Client: A phenylalanine on one of the target's strands lies against this nanobody's CDR3 loop. The target is a zinc ribbon domain-containing protein from Clostridia.

Target sequence: MKNIKNKIETIKNDIIKVNNKEYKDIFNNILSVLDDLSKVTEELIVRQESLEENIQYLDEDVTGLQDELFEEVTIEDLIEMDDEFVEINCKNCNKSLFVEKESIDNNKNIPCPFCHNDAI

Starting nanobody: QWQLVESGGGLVQAGGSLRLSCTASYFPLRNLDVGWYRQTAGNEREWVAYIESGGTTDYADSVKGRFTISRDNAKNTVYLQMNSLKPEDTAVYYCAALLITRGPPVYVKLYWGQGTPVTVSS

The two are predicted to dock like this:
Amino acid sequence: MKNIKNKIETIKNDIIKVNNKEYKDIFNNILSVLDDLSKVTEELIVRQESLEENIQYLDEDVTGLQDELFEEVTIEDLIEMDDEFVEINCKNCNKSLFVEKESIDNNKNIPCPFCHNDAI
Amino acid sequence: QWQLVESGGGLVQAGGSLRLSCTASYFPLRNLDVGWYRQTAGNEREWVAYIESGGTTDYADSVKGRFTISRDNAKNTVYLQMNSLKPEDTAVYYCAALLITRGPPVYVKLYWGQGTPVTVSS
């Protein structure tokens, strides 16, 4: 950043020495483009730093929301009050569990959360 | 609104690989158990792989060593990496999320995806 500005100032000083008007006009036009590019580059750097900061804040916000959802949402909160449950015993490990009736009605194979095999 | 969606199925040649994804919308899969199941026409749905909320995995004997189940909680997604595929792996693959209450009694609520078809040609 400062290095580019210093180089631009050096070129401005060198252009003062040019006596040929045609060359001087060409060099001033080139210098104007360089000046514009330098300003755009500075703005892009500032915008990039701001975006990086916003991405970091957003990432922290997403992580915080995920942690709150996991901690604030209990299994009991996710079970709807009107849901019907049926008690079954796993045929493989013989542990008792209550399974949502819709799941039993829609599927004859119900995974056991204890042994991972079919409970029915 | 509350959905499990499977993706990544398709046609693959025997010996090939596929990776299935199971992504939840509006419900975090963190702290849930997730299982993969498959079904062929005229048959009952069969267990394939299972990942517990704590990260412990288990596999049906027919896929052990070829399939790997994994979880990415940041993406709210569970993956099934299927390698060394055989024609007998041809099925519709379903994921299920298990909502398990703590303590006695133990309640289980199952949430099913709609399935993603996998065809393994010889």

Consultant: That is target Phe98, numbering sequentially along each chain rather than by an antibody scheme. CDR3 pairs with its backbone, while CDR1 meets target Phe70 and CDR2 meets target His116. Every structure and binding outcome here is computed, and none comes from measurement.

Client: The opening round gives the binder valine in place of Ile100, which touches target Pro113, and arginine in place of Lys109, salt-bridged to target Asp83 and Glu100.

Consultant: The pair is predicted to be neutral, so the start remains the incumbent. The Asp83 bridge goes, but these similar side chains keep the other contacts.

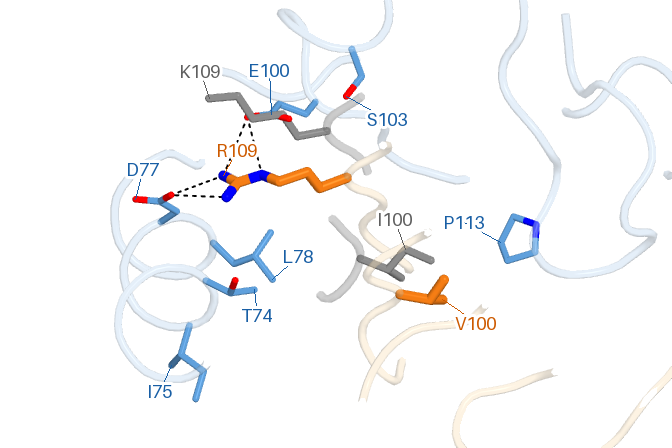
Arginine in place of Lys109 and valine in place of Ile100 near target Glu100 and Pro113, with old side chains gray, new ones orange and target residues blue. Each close-up shows one of several predicted models, with close polar atoms joined by dashes; some don't hold up in repeat predictions, and the text doesn't count them.

Client: What about tyrosine in place of Glu52, which grazes target His116, and alanine in place of Leu99, against target Ile75 and Leu78?

Consultant: No predicted change. Tyr52 hydrogen-bonds to target His116, and Ala99 meets target Leu78 and Ile79. Gains and losses may cancel.

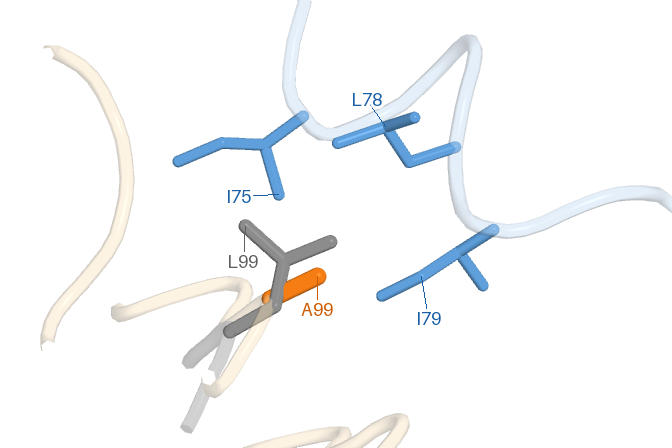
Alanine in place of Leu99, near target Ile75, Leu78 and Ile79.

Client: Next come tyrosine in place of Pro28, glycine in place of Leu29, isoleucine in place of Asp33 and serine in place of Lys109. Only Pro28, on target Phe70, and the salt-bridging lysine have steady contacts.

Consultant: A predicted loss, with no reliable bound arrangement. Removing a positive charge beside two target carboxylates may contribute.

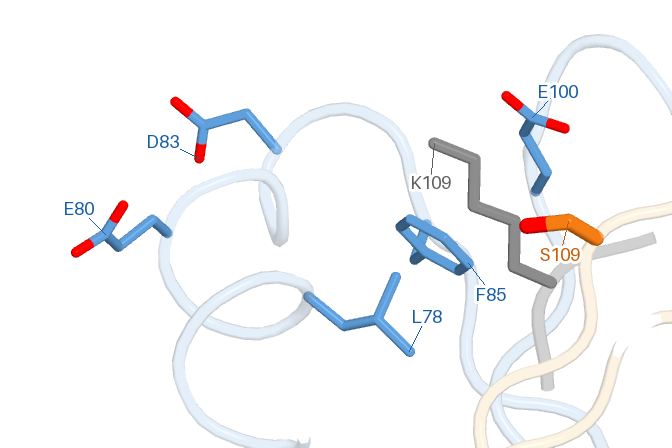
Serine in place of Lys109, near target Asp83 and Glu100.

Client: And threonine in place of Pro28, phenylalanine in place of Tyr50, proline in place of Val106 and leucine in place of Tyr107? The first two touch target Phe70 and His116 respectively, the others Phe98.

Consultant: The set is predicted to be deleterious, and docking is uncertain. Proline lacks a backbone NH, so it could disrupt strand pairing.

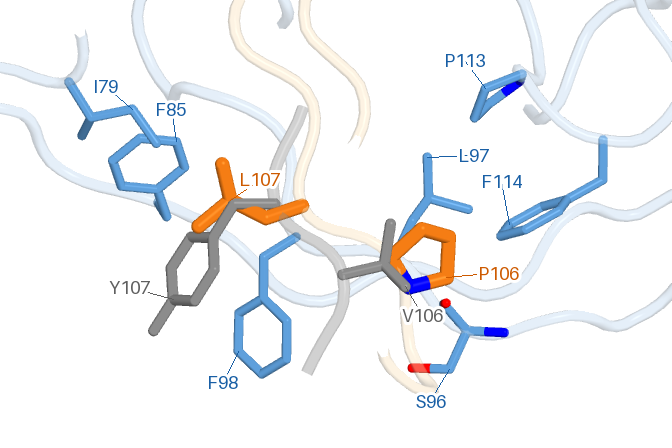
Proline in place of Val106 and leucine in place of Tyr107, laid onto the earlier pose near target Phe85 and Phe98.

Client: Take threonine in place of Glu52, at the edge of target His116, with histidine in place of Lys109, between target Asp83 and Glu100.

Consultant: That brings a predicted loss and no convincing placement. Histidine, shorter and mostly uncharged, probably suits those acids poorly.

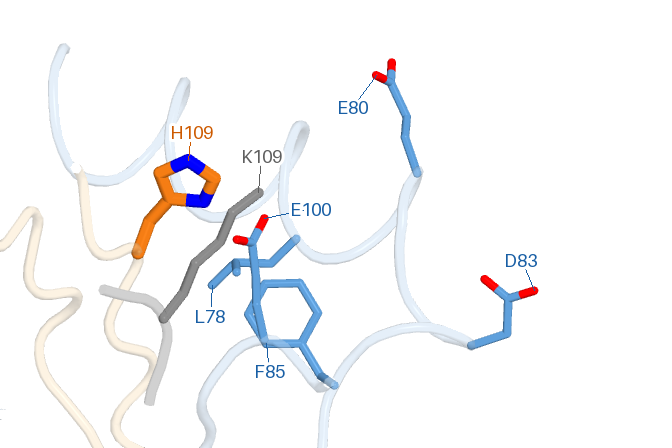
Histidine in place of Lys109, near target Asp83 and Glu100.

Client: How about histidine in place of Leu29, methionine in place of Arg30, serine in place of Asn31 and leucine in place of Ile100? Arg30 bridges to target Asp67 and touches Phe70, which binder Asn31 brushes.

Consultant: Together they are predicted to be neutral. Leu100 keeps target Pro113, while CDR1 loses its contacts, suggesting they contribute little here.

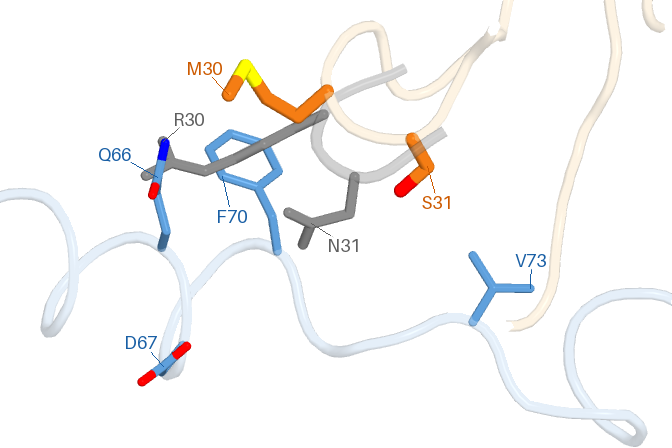
Methionine in place of Arg30 and serine in place of Asn31, near target Asp67 and Phe70.

Client: Now aspartate in place of Leu99, tyrosine in place of Thr101, arginine in place of Tyr107 and arginine in place of Lys109. The originals cover target Ile75, Leu78, Phe85, Phe98 and the acid pair.

Consultant: The result is a predicted loss, without a dependable pose. A charge facing two phenylalanines is one possible cause.

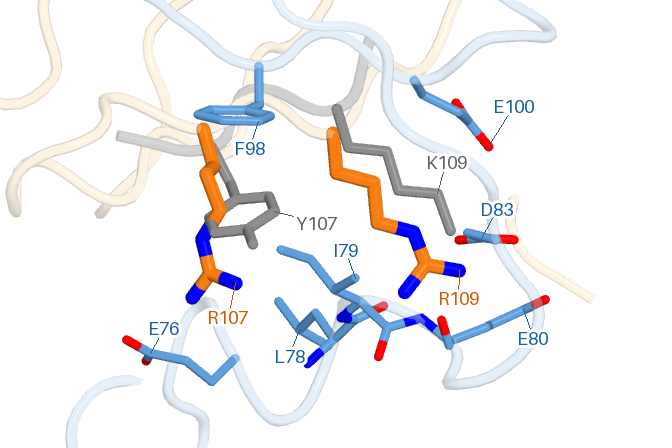
Arginines in place of Tyr107 and Lys109, laid onto the earlier pose near target Phe98 and Glu100.

Client: What of isoleucine in place of Leu29, asparagine in place of Asp58 and phenylalanine in place of Ile100? Asp58 hydrogen-bonds to target His116, and Ile100 rests on target Pro113.

Consultant: A predicted gain, making this the incumbent. Phe100 keeps its target proline, Asn58 only skims the histidine, and Ile29 has no steady partner. Binder Trp2 and Glu44 gain contacts while others lose some, leaving the cause unclear.

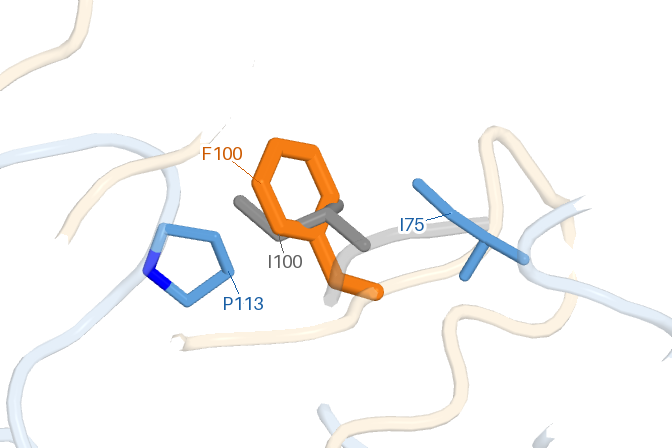
Phenylalanine in place of Ile100, near target Ile75 and Pro113.

Client: Then threonine in place of Pro28, phenylalanine in place of Tyr50, histidine in place of Tyr107 and arginine in place of Lys109? Their target partners include Phe70, Pro111, Ile79 and Asp83, respectively.

Consultant: This is predicted to be deleterious. Arg109 bridges both target acids, but His107 loses target Ile79 and binder Val108 loses target Leu97. Nonpolar packing may outweigh the added polar bonds.

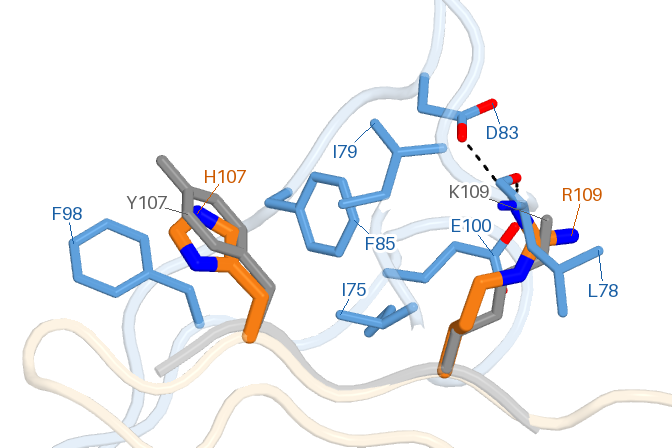
Arginine in place of Lys109 and histidine in place of Tyr107, near target Asp83 and Phe98.

Client: Consider histidine in place of Arg30, serine in place of Leu98, isoleucine in place of Val108 and histidine in place of Lys109. The charged originals bridge to target Asp67 and Asp83, and the others touch target Pro113.

Consultant: A large predicted loss, with the complex unresolved. Giving up two charges and a nonpolar contact plausibly adds up.

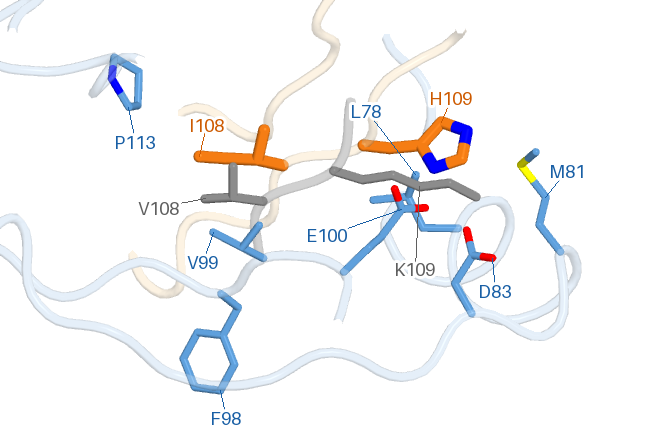
Isoleucine in place of Val108 and histidine in place of Lys109, near target Asp83 and Pro113.

Client: And aspartate in place of Leu99, now grazing target Ile75 and Leu78, with methionine in place of Val108, against target Leu97, Val99 and Pro113?

Consultant: The pair is predicted to be beneficial and joins the incumbent. The binder shifts, and Asp99 hydrogen-bonds to target Ile75's backbone despite nearby target Glu76. Met108 preserves the strand pairing. Either swap could improve the fit.

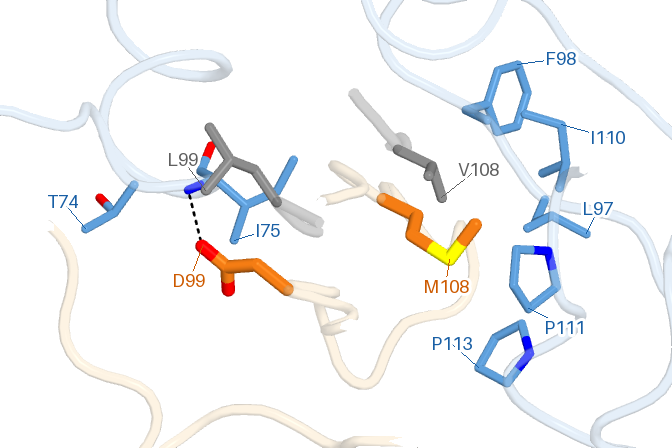
Methionine in place of Val108 and aspartate in place of Leu99, near target Ile75 and Leu97.

Client: Next is phenylalanine in place of Tyr50, on target His116, and leucine in place of Tyr107, on target Ile75, Ile79, Phe85 and Phe98.

Consultant: The predicted loss is large, and no trustworthy pose emerges. Leucine may underfill that broad patch, though the missing hydroxyl at binder position 50 could matter too.

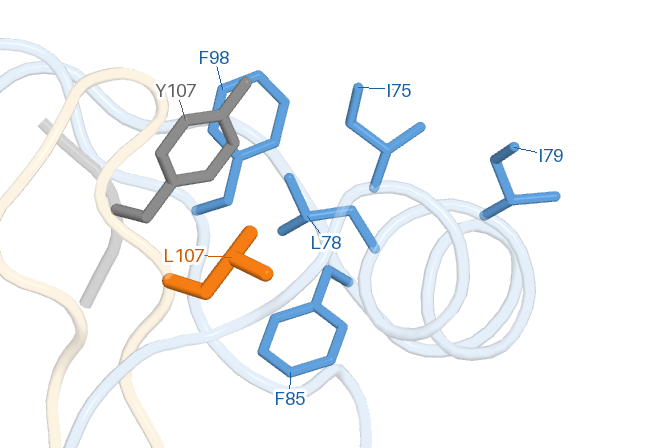
Leucine in place of Tyr107, near target Ile79, Phe85 and Phe98.

Client: What about threonine in place of Pro28, on target Phe70, and arginine in place of Tyr50, on target His116?

Consultant: They are predicted to be strongly deleterious. Thr28 moves to target Glu72, and Arg50 hydrogen-bonds to target His116 and Pro113's backbone. Binder Trp2, Phe27 and Leu98 lose packing, perhaps the greater cost.

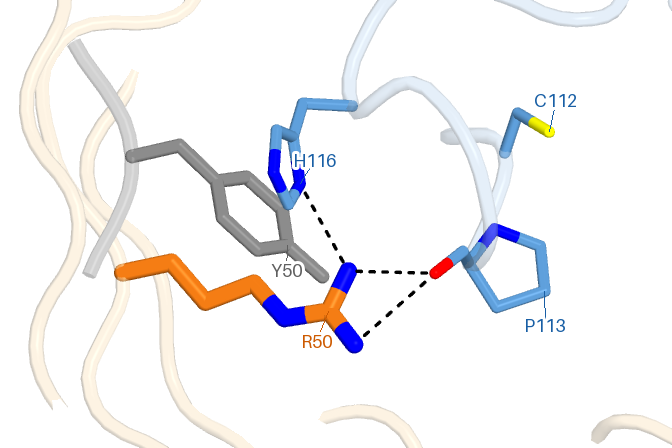
Arginine in place of Tyr50, near target Pro113 and His116.

Client: This round has leucine in place of each of Tyr26, Asn58 and Val106, plus histidine in place of Tyr111. Both tyrosines contact target Glu72, Asn58 bonds to target His116, and Val106 touches target Leu97, Phe98 and Phe114.

Consultant: It gives a large predicted loss. The binder shifts, Leu26 and His111 disengage, Leu58 loses the hydrogen bond, and Leu106 leaves target Leu97. Strand pairing survives but seems insufficient.

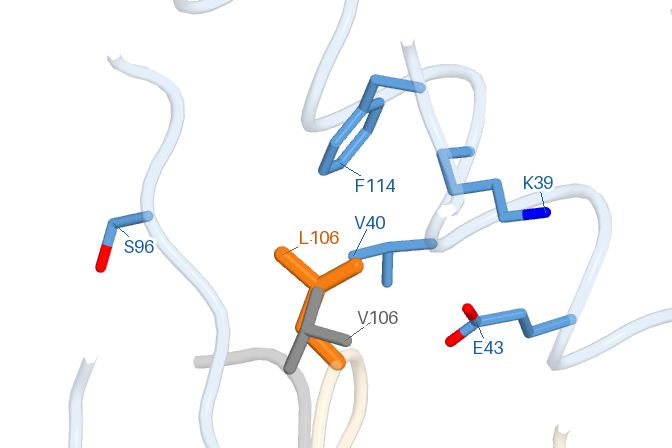
Leucine in place of Val106 near target Ser96 and Phe114, with the old binder laid onto the new pose.

Client: And phenylalanine in place of Tyr26, arginine in place of Phe27, alanine in place of Tyr50 and tyrosine in place of Asp99? The originals contact target Glu71, Glu72, His116 and Ile75.

Consultant: Again strongly deleterious, by prediction. In a shifted pose, Tyr99 brushes target Glu71 and the other three lack steady partners, probably too many anchors lost.

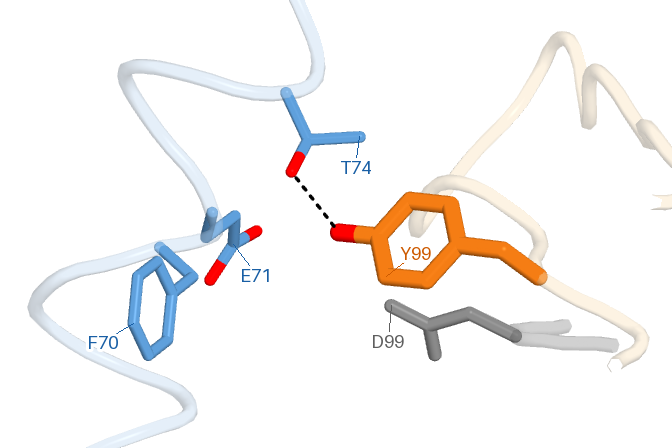
Tyrosine in place of Asp99 near target Glu71, with the old binder laid onto the new pose.

Client: Take aspartate in place of Asn58, isoleucine in place of Phe100, tyrosine in place of Thr101 and valine in place of Leu110. Their target partners include His116, Pro113, Ile75 and Pro111, respectively.

Consultant: This is a predicted gain and becomes the incumbent. Tyr101 spans target Ile75, Glu76 and Ile79. Asp58 and Ile100 retain their positions' contacts, while Val110 packs less but keeps its backbone bond to target Ser103. Broader helix coverage may help, though no swap is isolated.

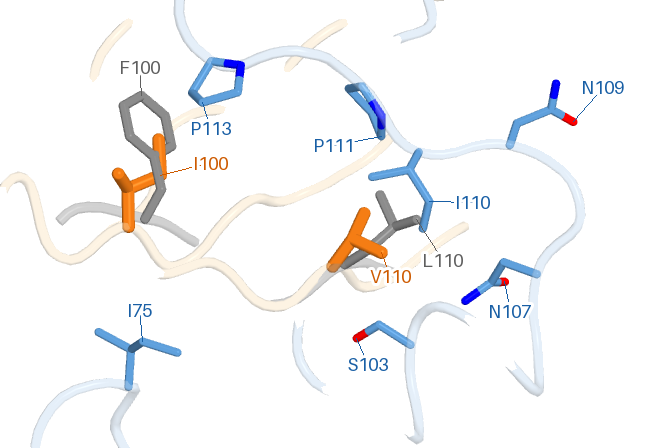
Valine in place of Leu110 and isoleucine in place of Phe100, near target Ser103, Pro111 and Pro113.

Client: How about valine in place of Ile100, on target Pro113, and leucine in place of Tyr107, on the target's isoleucine and phenylalanine patch?

Consultant: A predicted loss. Leu107 keeps both phenylalanines but misses target Ile75 and Ile79, and binder Asp99 also releases Ile75. Val100 keeps its contact and appears in an earlier neutral round, so leucine is the likelier cause.

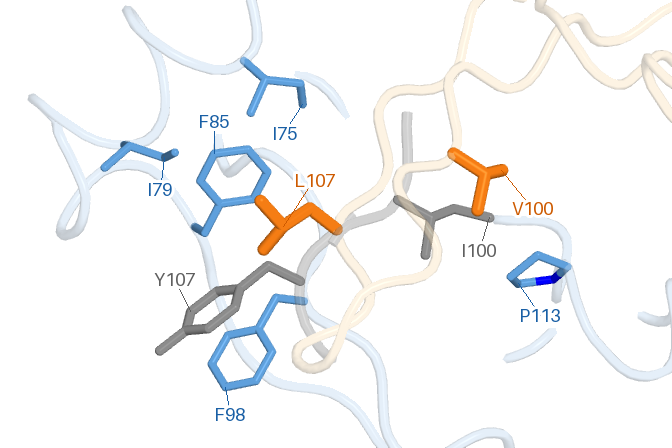
Leucine in place of Tyr107 and valine in place of Ile100, near target Ile79, Phe98 and Pro113.

Client: Which design comes out best?

Consultant: The incumbent carrying Ile29, Asp99, Tyr101, Met108 and Val110, with positions 58 and 100 back at their starting residues. It is predicted to be far better than the start, with moderate confidence in its interface.

Its sequence: QWQLVESGGGLVQAGGSLRLSCTASYFPIRNLDVGWYRQTAGNEREWVAYIESGGTTDYADSVKGRFTISRDNAKNTVYLQMNSLKPEDTAVYYCAALDIYRGPPVYMKVYWGQGTPVTVSS

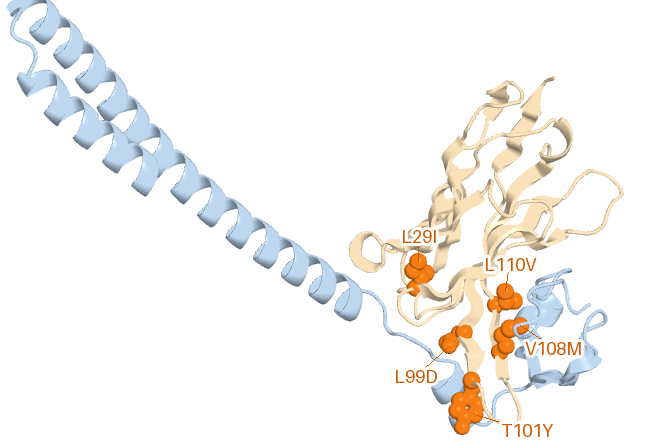
The final complex, with the target pale blue, the binder pale orange and side chains differing from the start as orange spheres.

Client: So what does this target want from a binder?

Consultant: The predictions favor a CDR3 whose positions 106 and 108 pair with the backbone of target Phe98 and Glu100, while their nonpolar side chains cover target Leu97. They favor broad aromatics at binder 107 and perhaps 101, reaching target Ile75 and Ile79, and nonpolar residues at binder 98, 100 and 110 against target Pro111 and Pro113. Position 100 accepts several sizes, and 99 accommodates an aspartate that bonds to the target's backbone.

They also favor a long, positive side chain at binder 109 near the target's acids, a hydrogen-bonding residue at 58 for target His116, and keeping binder Pro28 and Tyr50. They argue against serine or histidine at 109 and against trading packing for extra polar bonds. Every variant replacing Pro28, Tyr50 or Tyr107 is a predicted loss, although each carries other swaps too.